User: The target is a type II toxin-antitoxin system RelE/ParE family toxin from Alphaproteobacteria: MHVRFSDTAEADLQAIYDHIEDDSPQAAQKVVDRLIFAAYQLGDFPFLGRPGKIQQTREWSVSGTSYFIVYAINDDGAHIDVETIIHTSRLFPSDEA

The starting antibody Fv, numbered sequentially along each chain, is: VH: DVHLQESGPGLVKPSQSLSLTCYVTGYSITSGYYWTWIRQFPGNKLEWMGYILYDGSTSYNPSLKNRISITRDTSKNQFFLKLNSVTAEDTASYYCAAQGGGINRYFSYWGQGTTLTVSS VL: QIVLTQSPAIMSASPGEKVTLTCSASSTVSNFFLYWYQQKPGSSPKLWIYSTSKLASGVPARFSGSGSGTSYSLTISSLEAEDGASYFCHQASINSSTFGGGTKLEIK

Expert: Every structure and binding effect here is computed, not measured.

User: The first variant combines VH G32S, VH Y33S and VL F33I. Both VH residues graze target Q29, while VL F33 rests against target I36 and Y40. Upgrade or downgrade?

Expert: A large predicted downgrade. No reliable pose emerges, so the cause is unclear, though losing two aromatic rings may matter.

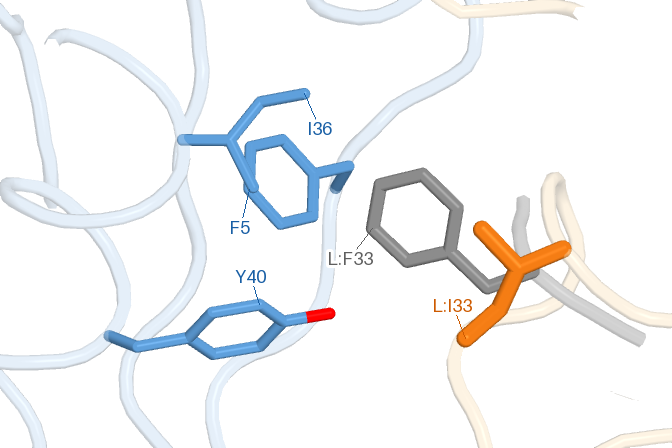
VL F33I near target F5, I36 and Y40, with old side chains gray, new ones orange and target residues blue. Dashes in these pictures mark polar contacts in a single prediction; the text goes by what most predictions agree on, which may be fewer bonds.

User: Next are VH L53E, VL S30A and VL N31I. VH L53 brushes target Q29, VL S30 brushes target V3, F5 and Y40, and VL N31 has no stable contact. Would the grip loosen?

Expert: No, it is predicted to tighten, making this the working design. The pose shifts: VH E53 hydrogen-bonds to target Q26, while VL A30 packs against target Y40 and the VL I31 backbone hydrogen-bonds to it. Anchoring both chains probably helps.

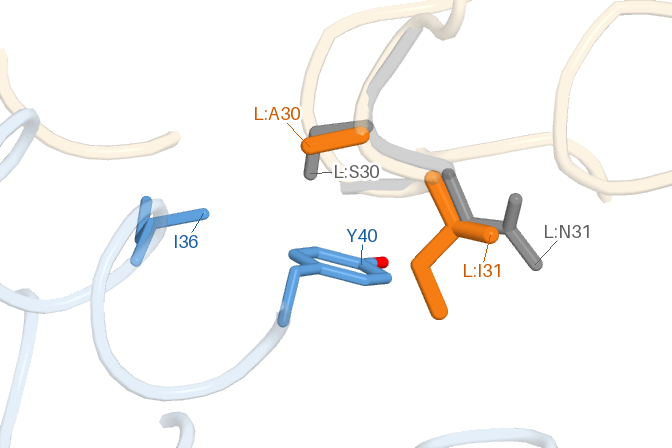
VL S30A and N31I near target I36 and Y40, with the old binder overlaid on the new pose.

User: Consider VH Y54V, VH G101F and VL F32R. VH Y54 hydrogen-bonds to target Y17 and E21, VH G101 skims target Q14, Y17 and Q29, and VL F32 nestles among target F5, E10, L13 and I36. Gain or loss?

Expert: A large predicted loss, with no dependable pose. Valine cannot make tyrosine's hydrogen bonds, and arginine may suit that mostly hydrophobic patch poorly.

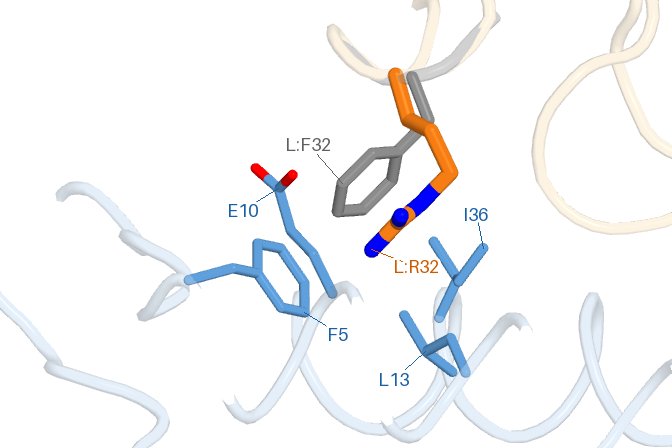
VL F32R overlaid on the earlier pose, near target F5, E10, L13 and I36.

User: Should VH G102F with VL F33A bind worse? The VH G102 backbone in CDR-H3 hydrogen-bonds to target Q29, and VL F33 contacts target I36.

Expert: Yes, far worse by prediction, without a credible pose. Phenylalanine may crowd the target helix, while alanine offers little packing surface.

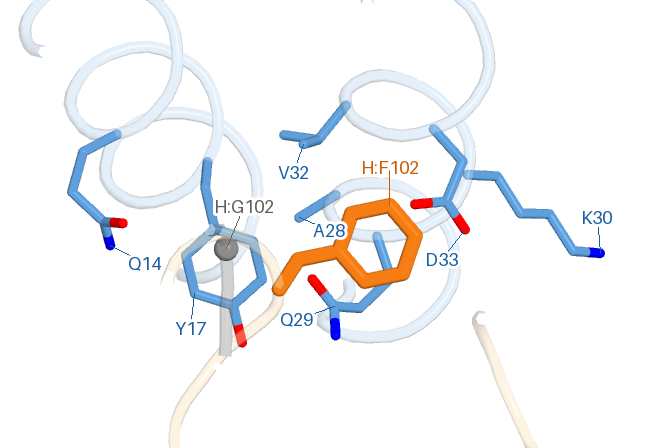
VH G102F overlaid on the earlier pose, near target Q14, Y17, Q29, V32 and D33.

User: Is VL A30Y with VL N95D an upgrade or a downgrade? VL A30 in CDR-L1 touches target Y40, and VL N95 has no lasting contact.

Expert: A predicted upgrade, and the new working design. VL Y30 covers target I36, F37 and Y40, while VL D95 still has no partner. Broader hydrophobic packing is a plausible reason, though neither mutation is isolated.

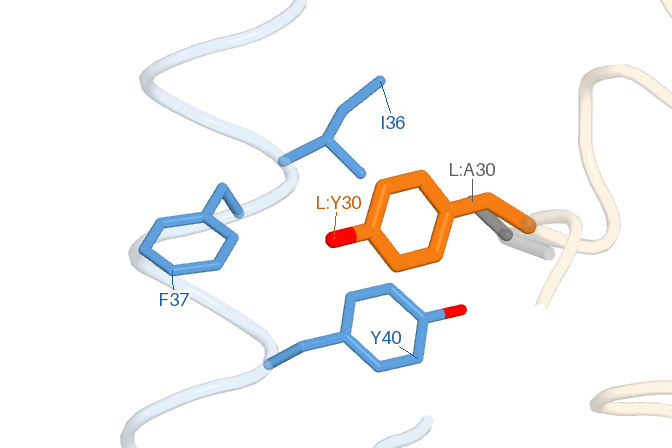
VL A30Y near target I36, F37 and Y40.

User: Would VL F32H with VL F33W lose grip? VL F32 sits against target F5, E10, L13 and I36, and VL F33 against target I36.

Expert: Yes, the modelled grip loosens greatly. VL W33 reaches target D33 and I36, but VL H32 packs only against target Y40. Leaving the patch around target F5 and L13 is probably costly.

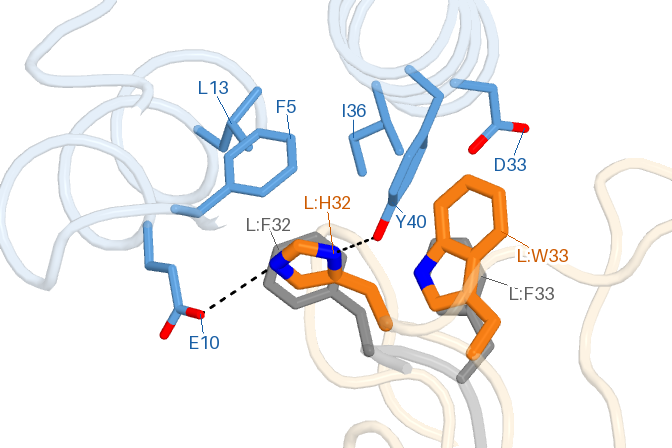
VL F32H and F33W near target F5, E10, L13, D33, I36 and Y40.

User: Is VH I103Y with VL F33E a gain or a loss? VH I103 lies against target E10 and L13, and VL F33 against target I36.

Expert: A large computed loss. VH Y103 adds a hydrogen bond to target E10, but VL E33 finds no partner, and VL F32 leaves target F5 and E10. Tyrosine may displace that ring, and glutamate may be repelled by target D33.

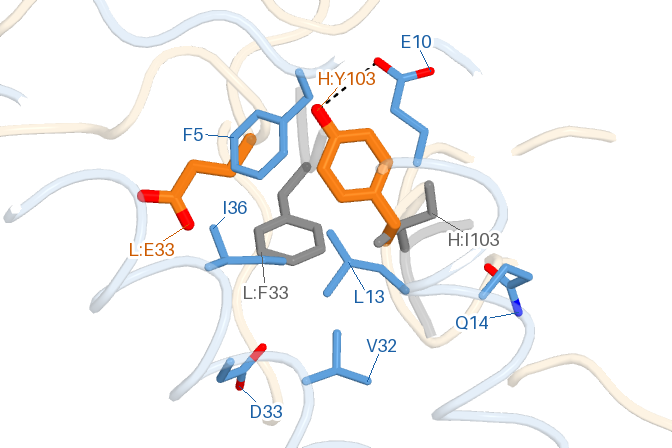
VH I103Y and VL F33E near target E10, L13, D33 and I36.

User: Should VL Y30A, F33R and I94S together bind worse? VL Y30 covers target I36, F37 and Y40, VL F33 meets target I36, and VL I94 meets target Q29, K30 and D33.

Expert: No, predicted binding is about the same, so the working design stays. VL A30 keeps only target Y40 and VL S94 only target D33. VL R33 forms a salt bridge with that aspartate, perhaps offsetting the lost packing.

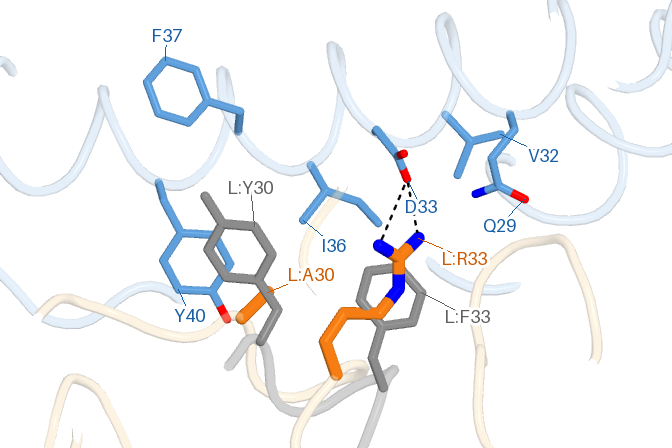
VL Y30A and F33R near target D33, I36, F37 and Y40.

User: Now take VH Y34L with VL I94G. VH Y34 hydrogen-bonds to target Y17 and Q29, and VL I94 in CDR-L3 meets target Q29, K30 and D33. Upgrade or downgrade?

Expert: A predicted upgrade, which becomes the working design. Both new residues hardly reach the target, while VH N104 gains a hydrogen bond to target Q14. Smaller side chains may let CDR-H3 settle, but the contacts explain little.

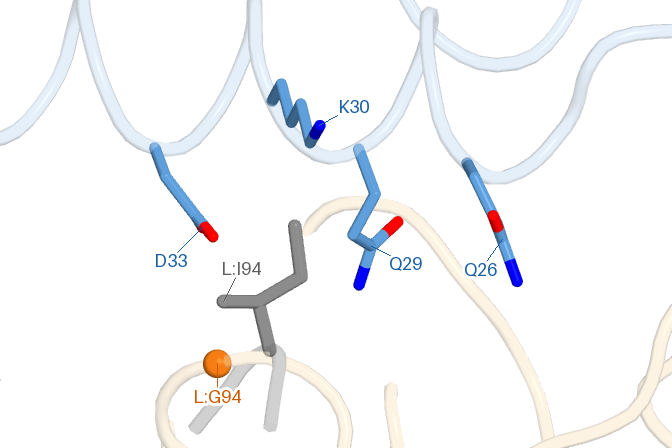
VL I94G near target Q26, Q29, K30 and D33.

User: Would VH G102T with VL F32V loosen the grip? The glycine's backbone bonds to target Q29, and the phenylalanine contacts target F5, E10, L13 and I36.

Expert: Yes, greatly in the prediction, with no trustworthy pose. Branched threonine may not fit the glycine's space, and valine is probably too short to replace the ring.

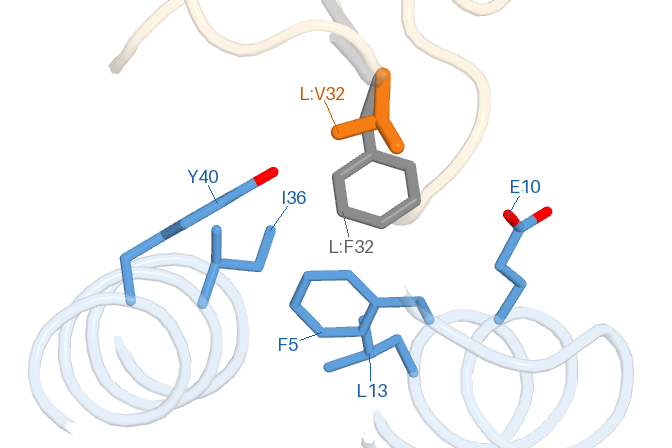
VL F32V overlaid on the earlier pose, near target F5, E10, L13, I36 and Y40.

User: Is VH Y54S with VH G102L a gain or a loss? VH Y54 in CDR-H2 leans on target P25, and VH G102 hydrogen-bonds to target Q29.

Expert: A large predicted loss, and the pose is uncertain. Serine gives up ring-on-proline packing, and VH position 102 again may lack room for a side chain.

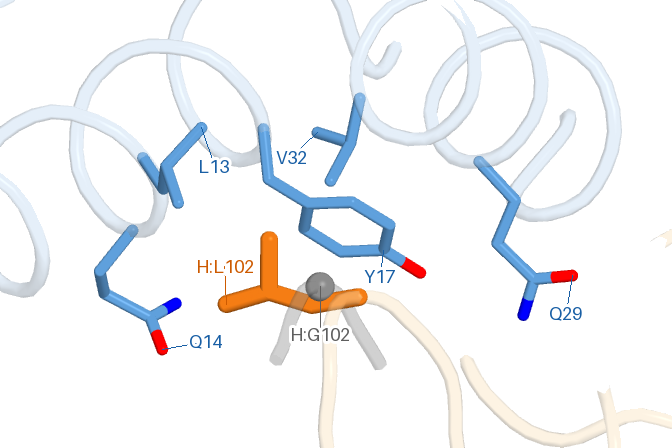
VH G102L near target L13, Q14, Y17, Q29 and V32.

User: Should VH G101A with VL F32S bind worse? The VH G101 backbone hydrogen-bonds to target Q14, and VL F32 covers target F5, E10, L13 and I36.

Expert: Yes, it is expected to bind far worse. VH A101 touches target Y17 instead, and VL S32 only grazes the target. Lost aromatic packing and lost hydrogen bonds to target Q14, including that from VH N104, could both contribute.

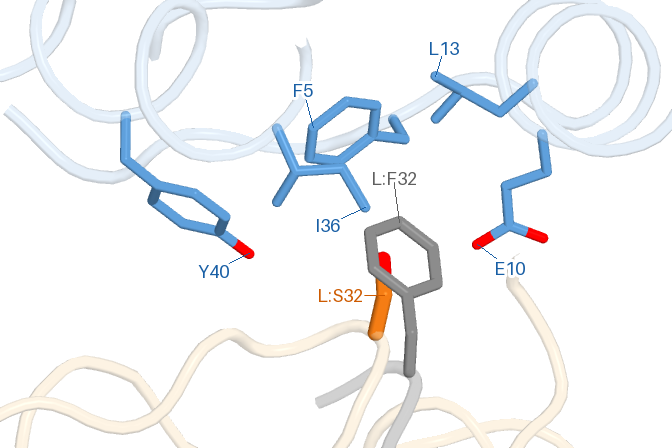
VL F32S near target F5, E10, L13, I36 and Y40.

User: Is VH D55S with VL Y30M an upgrade or a downgrade? VH D55 contacts target P25, and VL Y30 currently contacts target I36 and Y40.

Expert: Neither; a predicted sideways move that is not kept. VH S55 merely brushes target P25, and VH R105 loses its salt bridge to target D33. VL M30 covers target I36, F37 and Y40, suggesting methionine can supply similar packing.

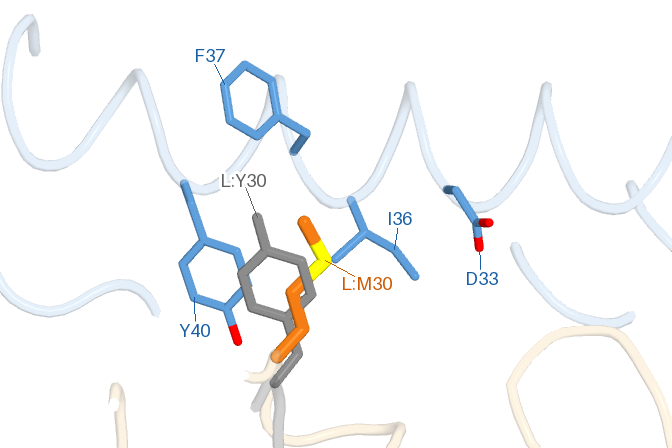
VL Y30M near target D33, I36, F37 and Y40.

User: Would VH G101R with VH N104P lose grip? Both original residues hydrogen-bond to target Q14.

Expert: Yes, the computed grip loosens greatly. VH R101 bonds to target Y17 and the P25 backbone, but both original bonds vanish, as does that from VH G102 to target Q29. Arginine's bulk and proline's rigidity may distort CDR-H3.

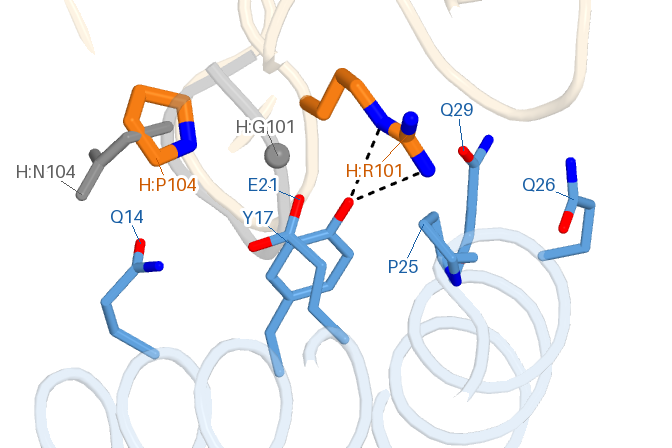
VH G101R and N104P near target Q14, Y17, P25 and Q29.

User: Is VH N104L with VH R105F a gain or a loss? VH N104 hydrogen-bonds to target Q14, and VH R105 packs against target Q29 and salt-bridges to target D33.

Expert: A predicted loss. VH L104 still bonds to target Q14 through its backbone, and VH F105 keeps target Q29. The salt bridge disappears, plausibly leaving target D33 without a compensating charge.

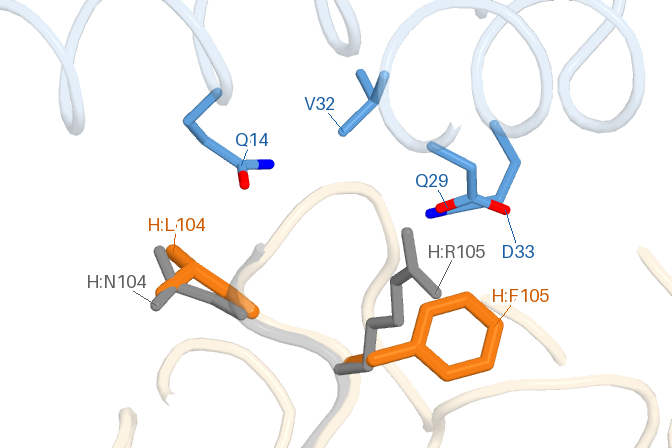
VH N104L and R105F near target Q14, Q29, V32 and D33.

User: Which design is best overall, and what does this target want?

Expert: The best carries VH Y34L and L53E with VL S30Y, N31I, I94G and N95D. It has a confidently modelled interface and is predicted to bind far better than the start: VH: DVHLQESGPGLVKPSQSLSLTCYVTGYSITSGYLWTWIRQFPGNKLEWMGYIEYDGSTSYNPSLKNRISITRDTSKNQFFLKLNSVTAEDTASYYCAAQGGGINRYFSYWGQGTTLTVSS VL: QIVLTQSPAIMSASPGEKVTLTCSASSTVYIFFLYWYQQKPGSSPKLWIYSTSKLASGVPARFSGSGSGTSYSLTISSLEAEDGASYFCHQASGDSSTFGGGTKLEIK

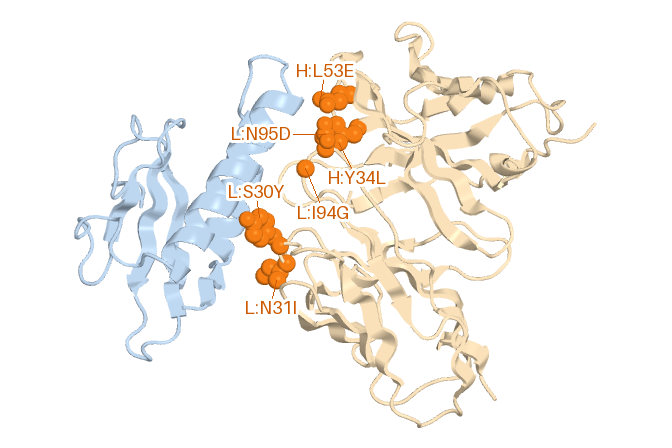
The whole final complex, with the target pale blue, the binder pale orange and side chains that differ from the start as orange spheres.

The predictions favor hydrophobic cover from CDR-L1: phenylalanine at VL 32 against target F5, L13 and I36, and tyrosine or perhaps methionine at VL 30 against target I36 and Y40. VL 33 appears to suit phenylalanine against target I36, or possibly arginine paired with target D33.

In CDR-H3, they favor glycines at VH 101 and 102, whose backbones bond to target Q14 and Q29. Beside them, VH I103 packs against target L13, VH N104 bonds to target Q14, and VH R105 pairs with target D33. In CDR-H2, they favor VH E53 bonding to target Q26 and VH Y54 against target P25.

They argue against replacing either glycine or VL F32, shrinking VH Y54, or putting an acid at VL 33. Since every variant combines mutations, these preferences for single positions remain inferences.